# Mutating a nanobody against a Pseudomonas DUF7693 protein

The target is a DUF7693 domain-containing protein from Pseudomonas, and the sequence used here may be one domain of it.

Target sequence: MKTLTTREVYQQLRDAAMGTRPLRRVGQTSQNGLQNVDIDGWLLTLEVIENSPNRCLHCLCPDGREGSFESWLRTDPVSLLSGWEDAQIERLLGEAAESDTELQGAGRL

Starting binder, a 115-residue nanobody: QLQLVESGGGLVQAGGSMRLSCAASRNIEDFIAGWHRQAPGKQRELVAKILVEGAVYADSVKGRFTISRDNTKNTVYLQMNSLKVEDTAVYYCAAKPVAKTQYYWGQGTQVTVSS

Here is the predicted structure of the unmutated complex.
Amino acid sequence: MKTLTTREVYQQLRDAAMGTRPLRRVGQTSQNGLQNVDIDGWLLTLEVIENSPNRCLHCLCPDGREGSFESWLRTDPVSLLSGWEDAQIERLLGEAAESDTELQGAGRL
Amino acid sequence: QLQLVESGGGLVQAGGSMRLSCAASRNIEDFIAGWHRQAPGKQRELVAKILVEGAVYADSVKGRFTISRDNTKNTVYLQMNSLKVEDTAVYYCAAKPVAKTQYYWGQGTQVTVSS
């Protein structure tokens, strides 16, 4: 199994921030501040603090490859966000905070 | 430090249904959890995975199998409907903290589908 690179996952976040790929919340934020998001079939688990992304802990892409915070060592995808990109993701997470009655992600294996 | 115990396997006729359970020794709400299976002479394959929220399925089981989680019971379920002989395998529960790479595995439960 090939591991997703930090940059591959960052590119999904960048495209979401620029508005070229849709981002939606999947489910509610967990008690430990974890929020799944779907970026055009890429399922990311983000650690959020007051809707601001703090770390990316996991990603599953449509072709079945995964990446986890441990595998990215000290450089996770959120750490690559510019200040502007970070602000856009925070805005999108706040706007997408509406209730989500569907618990399943969009991806297929 | 995490123990997973599968139950619910057994013999079932083709077309039938079965529900597997995976009891975790602690709360796994923020874990990735899933079911894999291994038929004799084959490699272990993913059947279904439940992320913190949302689920992903192998193409061979879509529409027939449903994974779910009950966090109050620390239990993950696999509901298997419309079973086929090719679903015969040992089914394993697996889980890991979302940020880690290594999965904890259960001992497995045999599912046998007879024609």

The site lies mostly on the target's strands, where Leu34, Leu43, Leu57 and Leu60 mix with polar Asn36, His58, Glu66 and Ser68, and it extends to helical Glu70 and Ser71. All three of the nanobody's binding loops, CDR1 to CDR3, reach this surface. Numbering is sequential along each chain and follows no antibody scheme. Every structure and binding effect described here is computed, not measured.

## Threonine 101 to tyrosine

Binder Thr101, in CDR3, hydrogen-bonds to target Glu70 through both backbone and side chain, and rests against Glu70 and Ser71. The sequence containing tyrosine here is predicted to bind more loosely than the starting design, which remains the running best. The variant cannot be placed reliably, so its contacts are unknown. A large ring may be unable to reproduce threonine's short-range hydrogen bond.

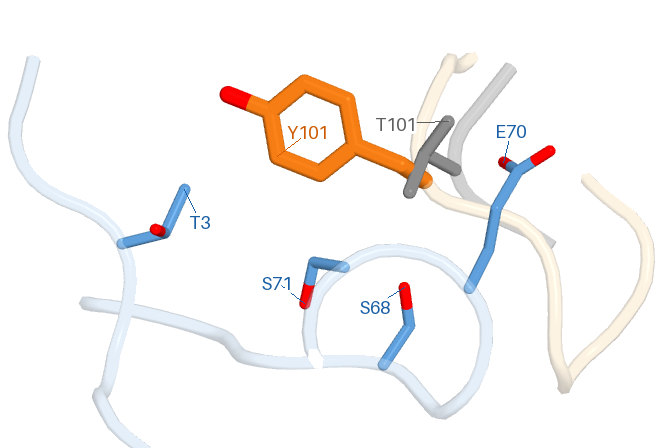
Threonine 101 to tyrosine, with the old side chain in gray, the new one in orange, and target Thr3, Ser68, Glu70 and Ser71 in blue. Here and below, any dashes link polar atoms that lie close in one sampled model; only those that persist from model to model count as bonds in the text.

## Valine 52 to alanine

Binder Val52, in CDR2, only grazes target Ser30, Leu34, Asn36 and Thr45. With alanine in place, the binder is predicted to outperform the running best, and the mutation is carried forward.

Ala52 sits against target Asn36, and the pose shifts. Binder Ile32 and Lys49 now reach target Leu60, and Lys49 hydrogen-bonds to the backbone of target Gly64. Binder Asp30, Leu51 and Glu53 lose their packing against target Asn32, Leu43 and Gly27, respectively. The smaller side chain probably lets the loops settle more comfortably.

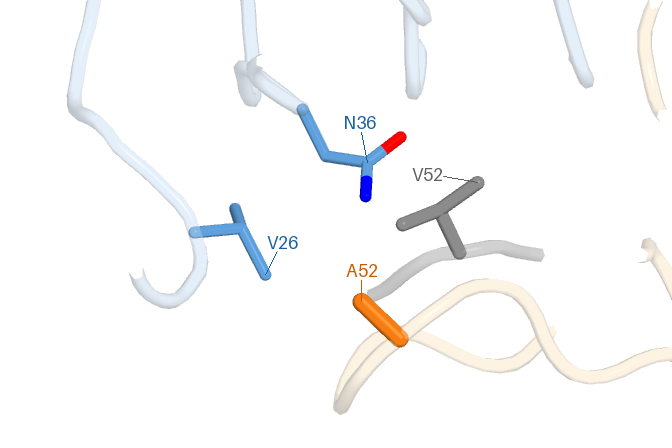
Valine 52 to alanine near target Val26 and Asn36, with the old binder laid onto the new pose.

## Valine 98 to tryptophan

In CDR3, binder Val98 lies against target Leu57 and His58, and its backbone hydrogen-bonds to Ser68. For tryptophan, the predicted binding verdict is strongly unfavorable. No dependable pose emerges. The double ring is plausibly too large for the space valine fills.

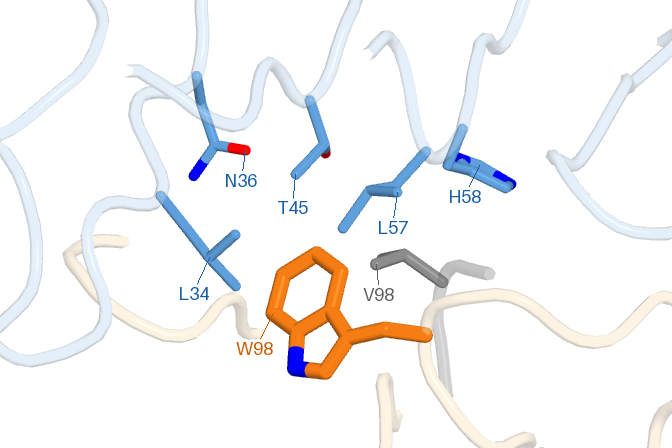
Valine 98 to tryptophan, with target Leu34, Asn36, Thr45, Leu57 and His58.

## Threonine 101 to histidine

In the running best, Thr101 keeps its hydrogen bonds to target Glu70 and its contact with Ser71. The sequence containing histidine is predicted to bind far more loosely. Its position on the target is uncertain. As with tyrosine, a ring seems a poor substitute for a compact side chain with a hydroxyl close to the backbone.

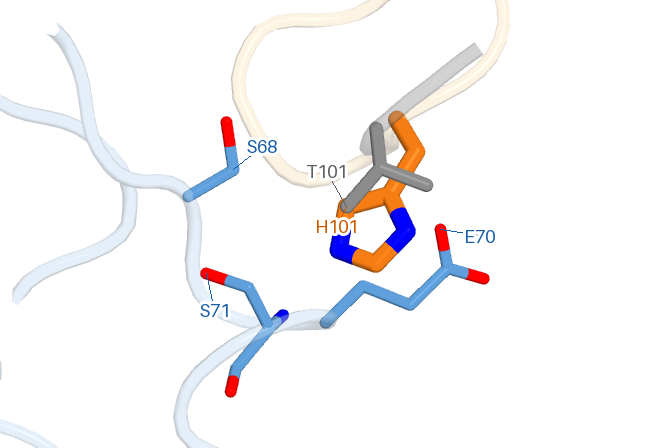
Threonine 101 to histidine, with target Ser68, Glu70 and Ser71.

## Isoleucine 32 to asparagine

Binder Ile32, in CDR1, leans on target His58 and Leu60. With asparagine in place, the modelled binder underperforms the running best by a wide margin. There is no trustworthy pose to inspect, but a polar amide would likely pay to shed water here without replacing the nonpolar contact.

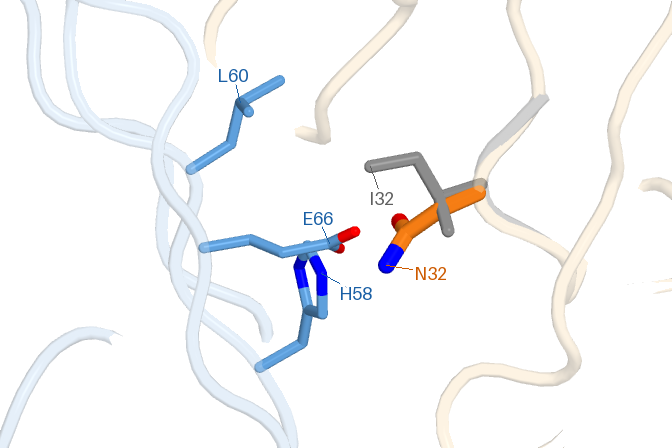
Isoleucine 32 to asparagine, laid onto the earlier design's pose beside target His58, Leu60 and Glu66.

## Isoleucine 32 to glutamate

This mutation replaces the same isoleucine, against target His58 and Leu60, with an acidic residue. The computed verdict on binding is strongly unfavorable. The variant finds no convincing placement. Partly burying a charge is probably costly, and nearby target Glu66 may repel it.

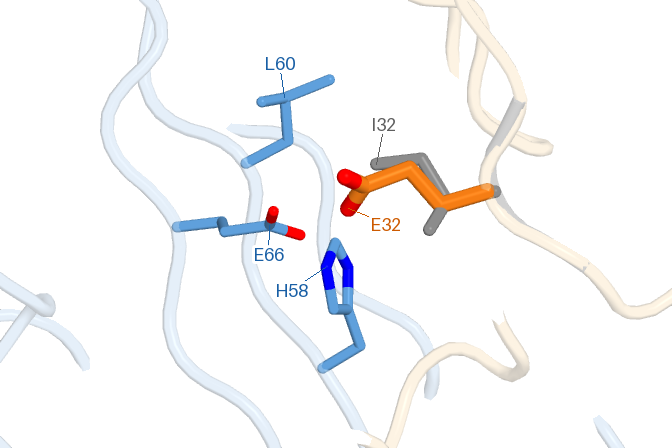
Isoleucine 32 to glutamate, laid onto the earlier design's pose beside target His58, Leu60 and Glu66.

## Valine 98 to threonine

Threonine keeps the branched shape of binder Val98, which touches target Leu57 and His58, but trades a methyl for a hydroxyl. The resulting sequence is predicted to bind much more loosely, and its contacts cannot be assigned with confidence. Since size hardly changes, the result suggests that this position depends on nonpolar character.

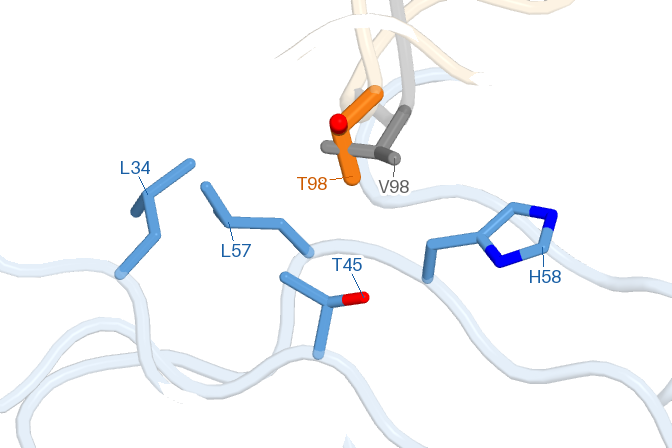
Valine 98 to threonine, with target Leu34, Thr45, Leu57 and His58.

## Valine 98 to tyrosine

Here an aromatic ring replaces binder Val98 beside target Leu57 and His58. With tyrosine in place, the binder is predicted to underperform the running best.

Tyr98 keeps the backbone bond to target Ser68 and the His58 contact, but touches Thr45 instead of Leu57. Binder Ala99 picks up Leu57, and binder Glu53 meets target Val26. Meanwhile, binder Ile32 and Lys49 leave target Leu60, and Lys49 loses its bond to Gly64. Accommodating the ring appears to disturb the other loops.

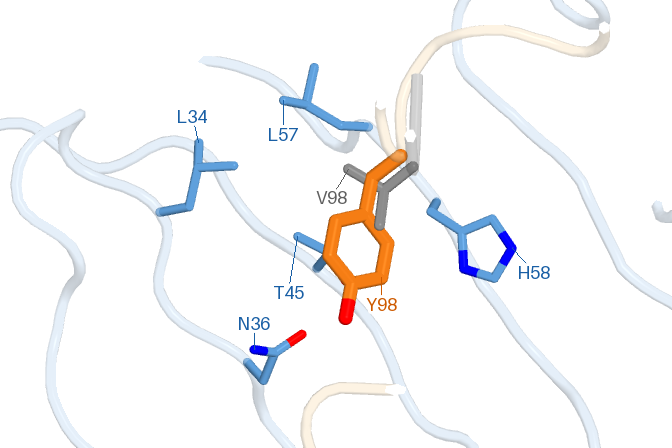
Valine 98 to tyrosine, with target Leu34, Asn36, Thr45, Leu57 and His58.

## Isoleucine 32 to valine

This mutation trims one carbon from binder Ile32, which contacts target His58 and Leu60. The predicted binding verdict is favorable, and Val32 joins Ala52 in the running best.

Val32 retains His58 but no longer reaches Leu60. Binder Leu51 regains target Leu43, and binder Lys96 gains a hydrogen bond to His58. The bond from binder Lys49 to target Gly64 goes, as does a contact between binder Val56 and target Pro62. A smaller side chain that stays nonpolar may let its neighbors fit better.

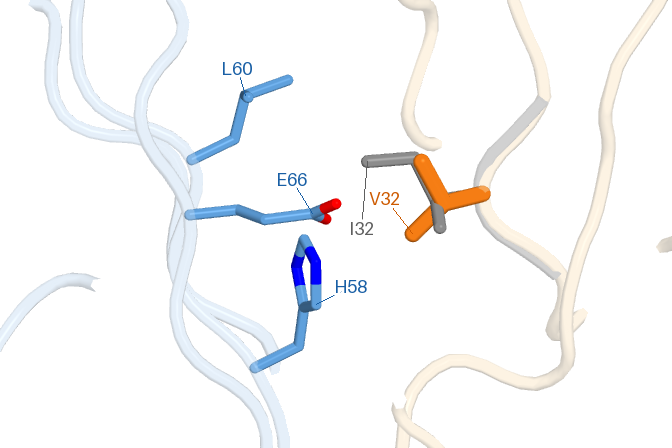
Isoleucine 32 to valine, with target His58, Leu60 and Glu66.

## Lysine 96 to tyrosine

Binder Lys96, in CDR3, forms a salt bridge with target Glu66 and hydrogen-bonds to His58 and Ser68. The sequence containing tyrosine is expected to bind far more loosely.

Tyr96 touches and hydrogen-bonds to Glu66, but the charge pairing and lysine's other bonds disappear. Binder Tyr103 also loses its packing against Glu66, while binder Glu53 gains target Val26. A neutral hydroxyl apparently cannot replace a positive charge in this polar cluster.

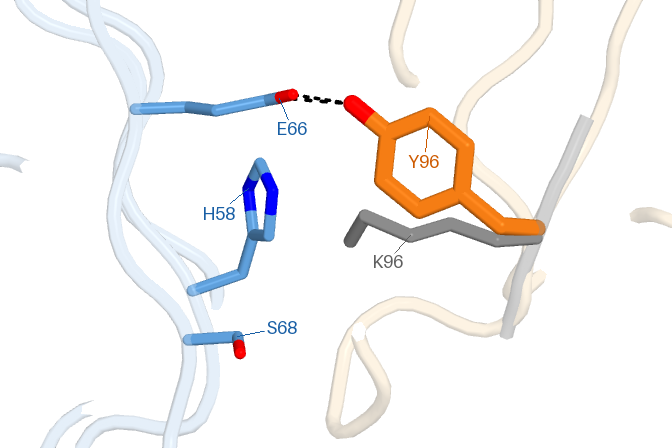
Lysine 96 to tyrosine, with target His58, Glu66 and Ser68.

## Aspartate 30 to leucine

In CDR1, binder Asp30 hydrogen-bonds to target Asn32 and rests on Leu34. With leucine in place, the modelled binder underperforms the running best. Leu30 keeps the Leu34 contact but cannot make the hydrogen bond, and binder Val56 gains target Pro62. The polar link seems worth more than extra nonpolar surface.

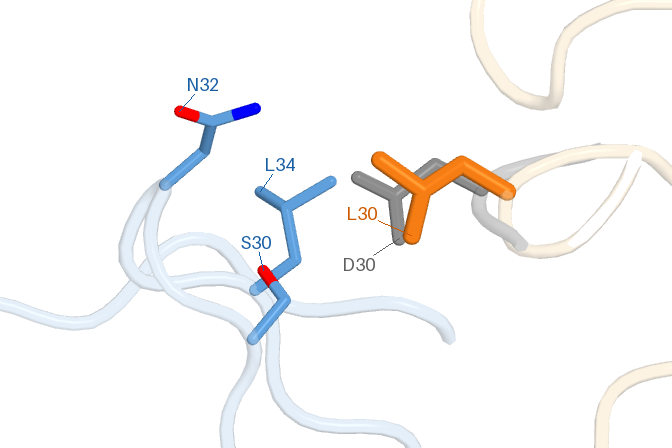
Aspartate 30 to leucine, with target Ser30, Asn32 and Leu34.

## Threonine 101 to tyrosine, alongside Val32 and Ala52

Binder Thr101 still bonds to target Glu70 and touches Ser71 in the running best. For tyrosine in this background, the computed binding verdict is strongly unfavorable. Again no reliable pose results, which suggests that the changes in the other loops do not relieve the dependence on threonine.

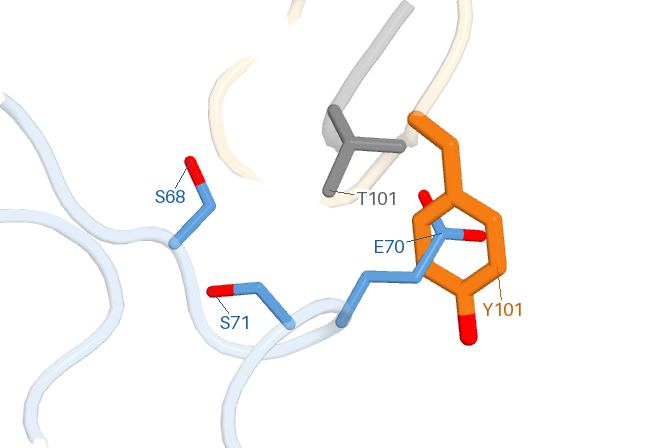
Threonine 101 to tyrosine, laid onto the earlier design's pose beside target Ser68, Glu70 and Ser71.

## Valine 56 to leucine

Binder Val56, in CDR2, sits against target Leu60. The sequence containing leucine is predicted to bind about as tightly as the running best, so valine stays. Leu56 reaches target Pro62 and Gly64 as well as Leu60, but binder Leu51 loses target Leu43 and binder Lys96 loses its bond to His58. The gains and losses may cancel.

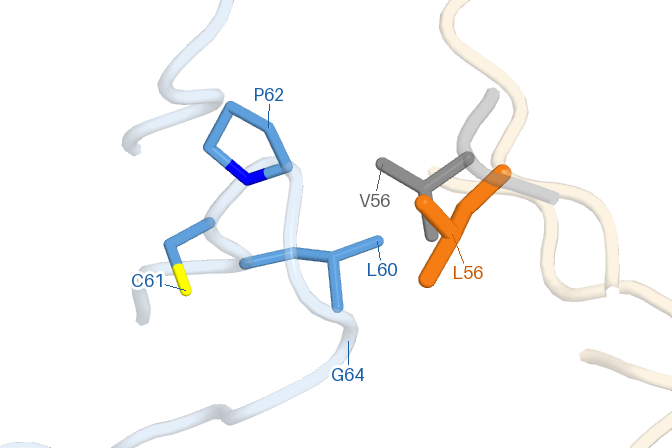
Valine 56 to leucine, with target Leu60, Cys61, Pro62 and Gly64.

## Alanine 55 to glycine

Binder Ala55, also in CDR2, makes only glancing contact with target Leu43. With glycine in place, the binder roughly matches the running best in predicted binding, and alanine is retained. Gly55 is just as marginal against Leu43, so the methyl group probably contributes little.

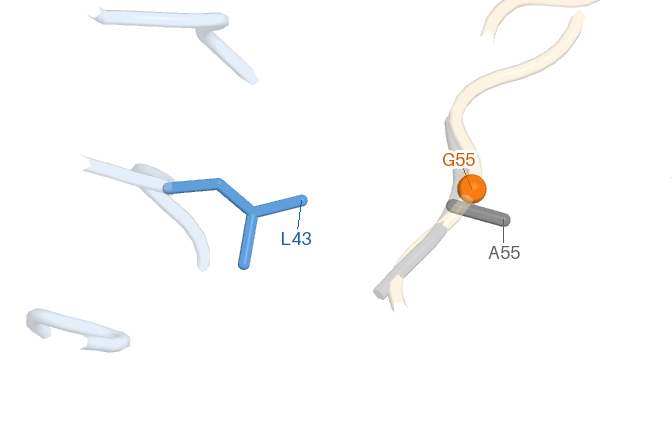
Alanine 55 to glycine, with target Leu43.

## Lysine 100 to arginine

In the running best, CDR3 residue Lys100 hydrogen-bonds to target Ser68 through its backbone. For arginine, the predicted binding verdict is neutral, and lysine stays. Arg100 keeps that bond and adds a salt bridge with target Glu70, while binder Leu51 loses target Leu43 and binder Lys96 loses its bond to His58. Those losses may offset the new charge pair.

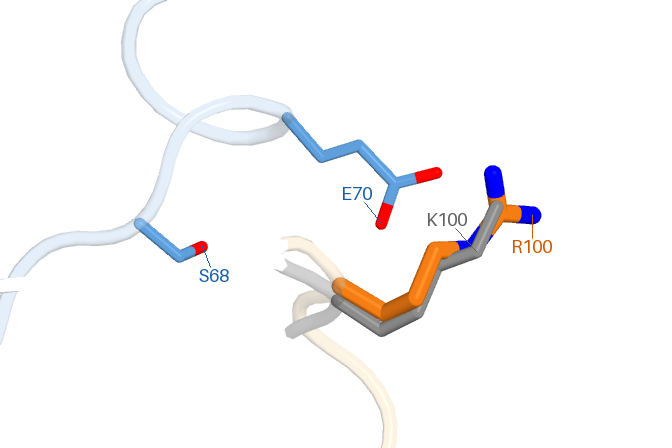
Lysine 100 to arginine, with target Ser68 and Glu70.

## Valine 56 to isoleucine

This mutation adds a carbon to binder Val56 where it meets target Leu60. The sequence containing isoleucine binds with essentially unchanged predicted tightness and is not carried forward. Ile56 still touches Leu60, while binder Leu51 loses target Leu43. As with leucine, extra aliphatic bulk seems tolerated but unrewarded.

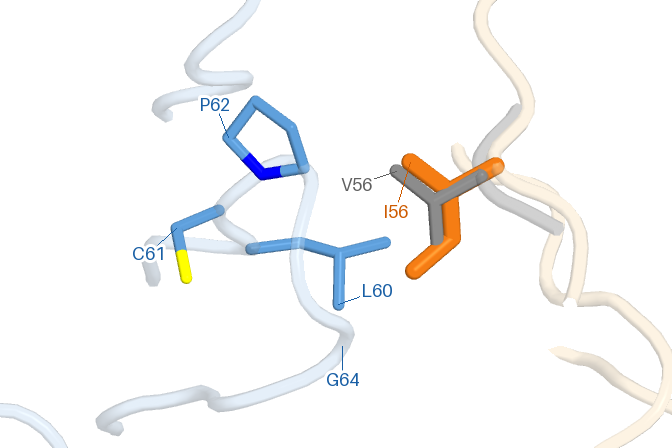
Valine 56 to isoleucine, with target Leu60, Cys61, Pro62 and Gly64.

## Valine 32 to leucine

Binder Val32 rests against target His58. With leucine in place, the binder is predicted to underperform the running best. Leu32 keeps His58, and binder Lys49 regains its bond to target Gly64, but binder Val98 loses target Leu57. The longer side chain may nudge CDR3 out of position, consistent with valine's advantage over the larger isoleucine.

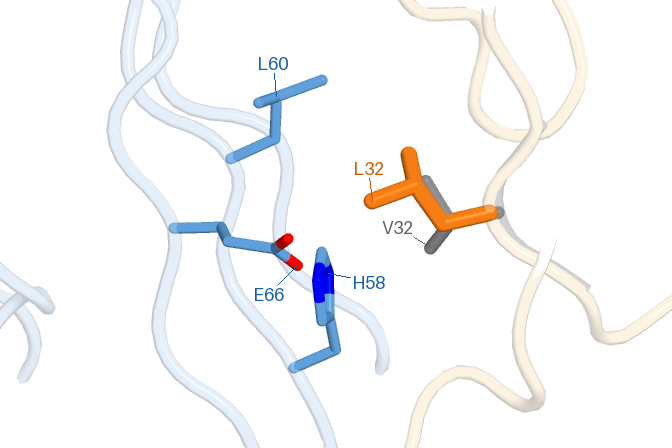
Valine 32 to leucine, with target His58, Leu60 and Glu66.

## Glycine 54 to arginine

Binder Gly54, in CDR2, only brushes target Val26 and Leu43. For arginine, the computed binding verdict is strongly favorable, and the variant becomes the running best.

Arg54 lies against target Leu43, forms a salt bridge with Asp38 and hydrogen-bonds to the backbone of Gly41. These gains apparently outweigh its closeness to the like charge of target Arg24. Elsewhere, binder Lys49 bonds to the backbone of target Gly64 but leaves Leu60, and binder Leu51 and Val56 gain target His58 and Gly64, respectively. Binder Lys96 loses its bond to His58, and binder Tyr103 its packing against Glu66. Arginine likely suits this spot because its long stem can cover a leucine while its charged tip reaches polar partners beyond.

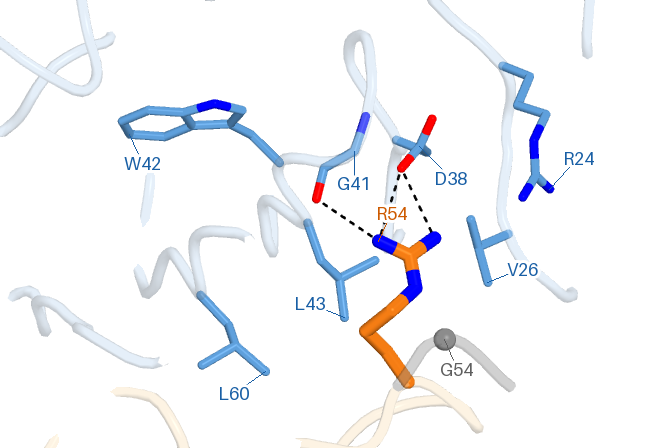
Glycine 54 to arginine, with target Arg24, Val26, Asp38, Gly41, Trp42, Leu43 and Leu60.

## The design with Val32, Ala52 and Arg54

The overall best combines valine 52 to alanine, isoleucine 32 to valine and glycine 54 to arginine. It is predicted to bind far better than the starting design, and its interface is modelled with confidence.

Final sequence: QLQLVESGGGLVQAGGSMRLSCAASRNIEDFVAGWHRQAPGKQRELVAKILAERAVYADSVKGRFTISRDNTKNTVYLQMNSLKVEDTAVYYCAAKPVAKTQYYWGQGTQVTVSS

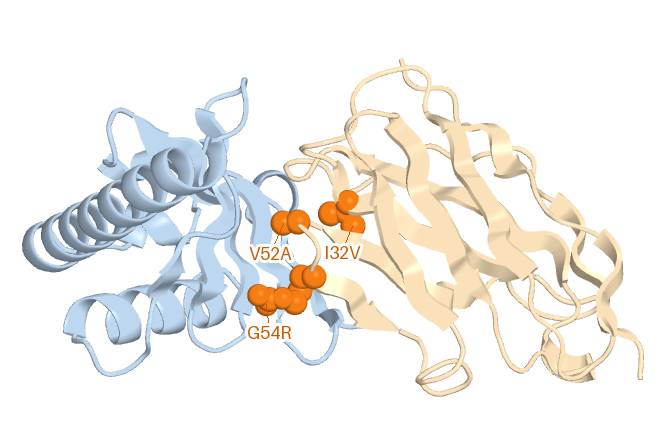
The whole final complex, with the target in pale blue, the binder in pale orange and the side chains that differ from the start as orange spheres.

## What this target wants from a binder

Around target His58, the predictions favor compact nonpolar side chains, with valine the best residue tried at both binder positions 32 and 98. They argue against polar or larger replacements at either, even one as conservative in shape as threonine at 98.

At the target's acidic residues, they favor well-placed polar partners: binder Arg54 for Asp38, binder Lys96 for Glu66, and binder Thr101 for Glu70. Tyrosine at 96 and aromatic rings at 101 are best avoided. Binder Lys49 also pairs with Glu66, though it is never mutated, and the backbone of binder residues 98 to 101 hydrogen-bonds along target Ser68 and Glu70. At binder position 30, aspartate, which bonds to target Ser30 and Asn32 in the final model, is preferred to leucine.

In CDR2, the predictions favor a small alanine at 52, against target Asn36. Position 55 accepts alanine or glycine, and 56 accepts valine, leucine or isoleucine, much as CDR3 position 100 accepts lysine or arginine. An added contact alone does not ensure better predicted binding, so each mutation is best judged by what happens across the whole interface.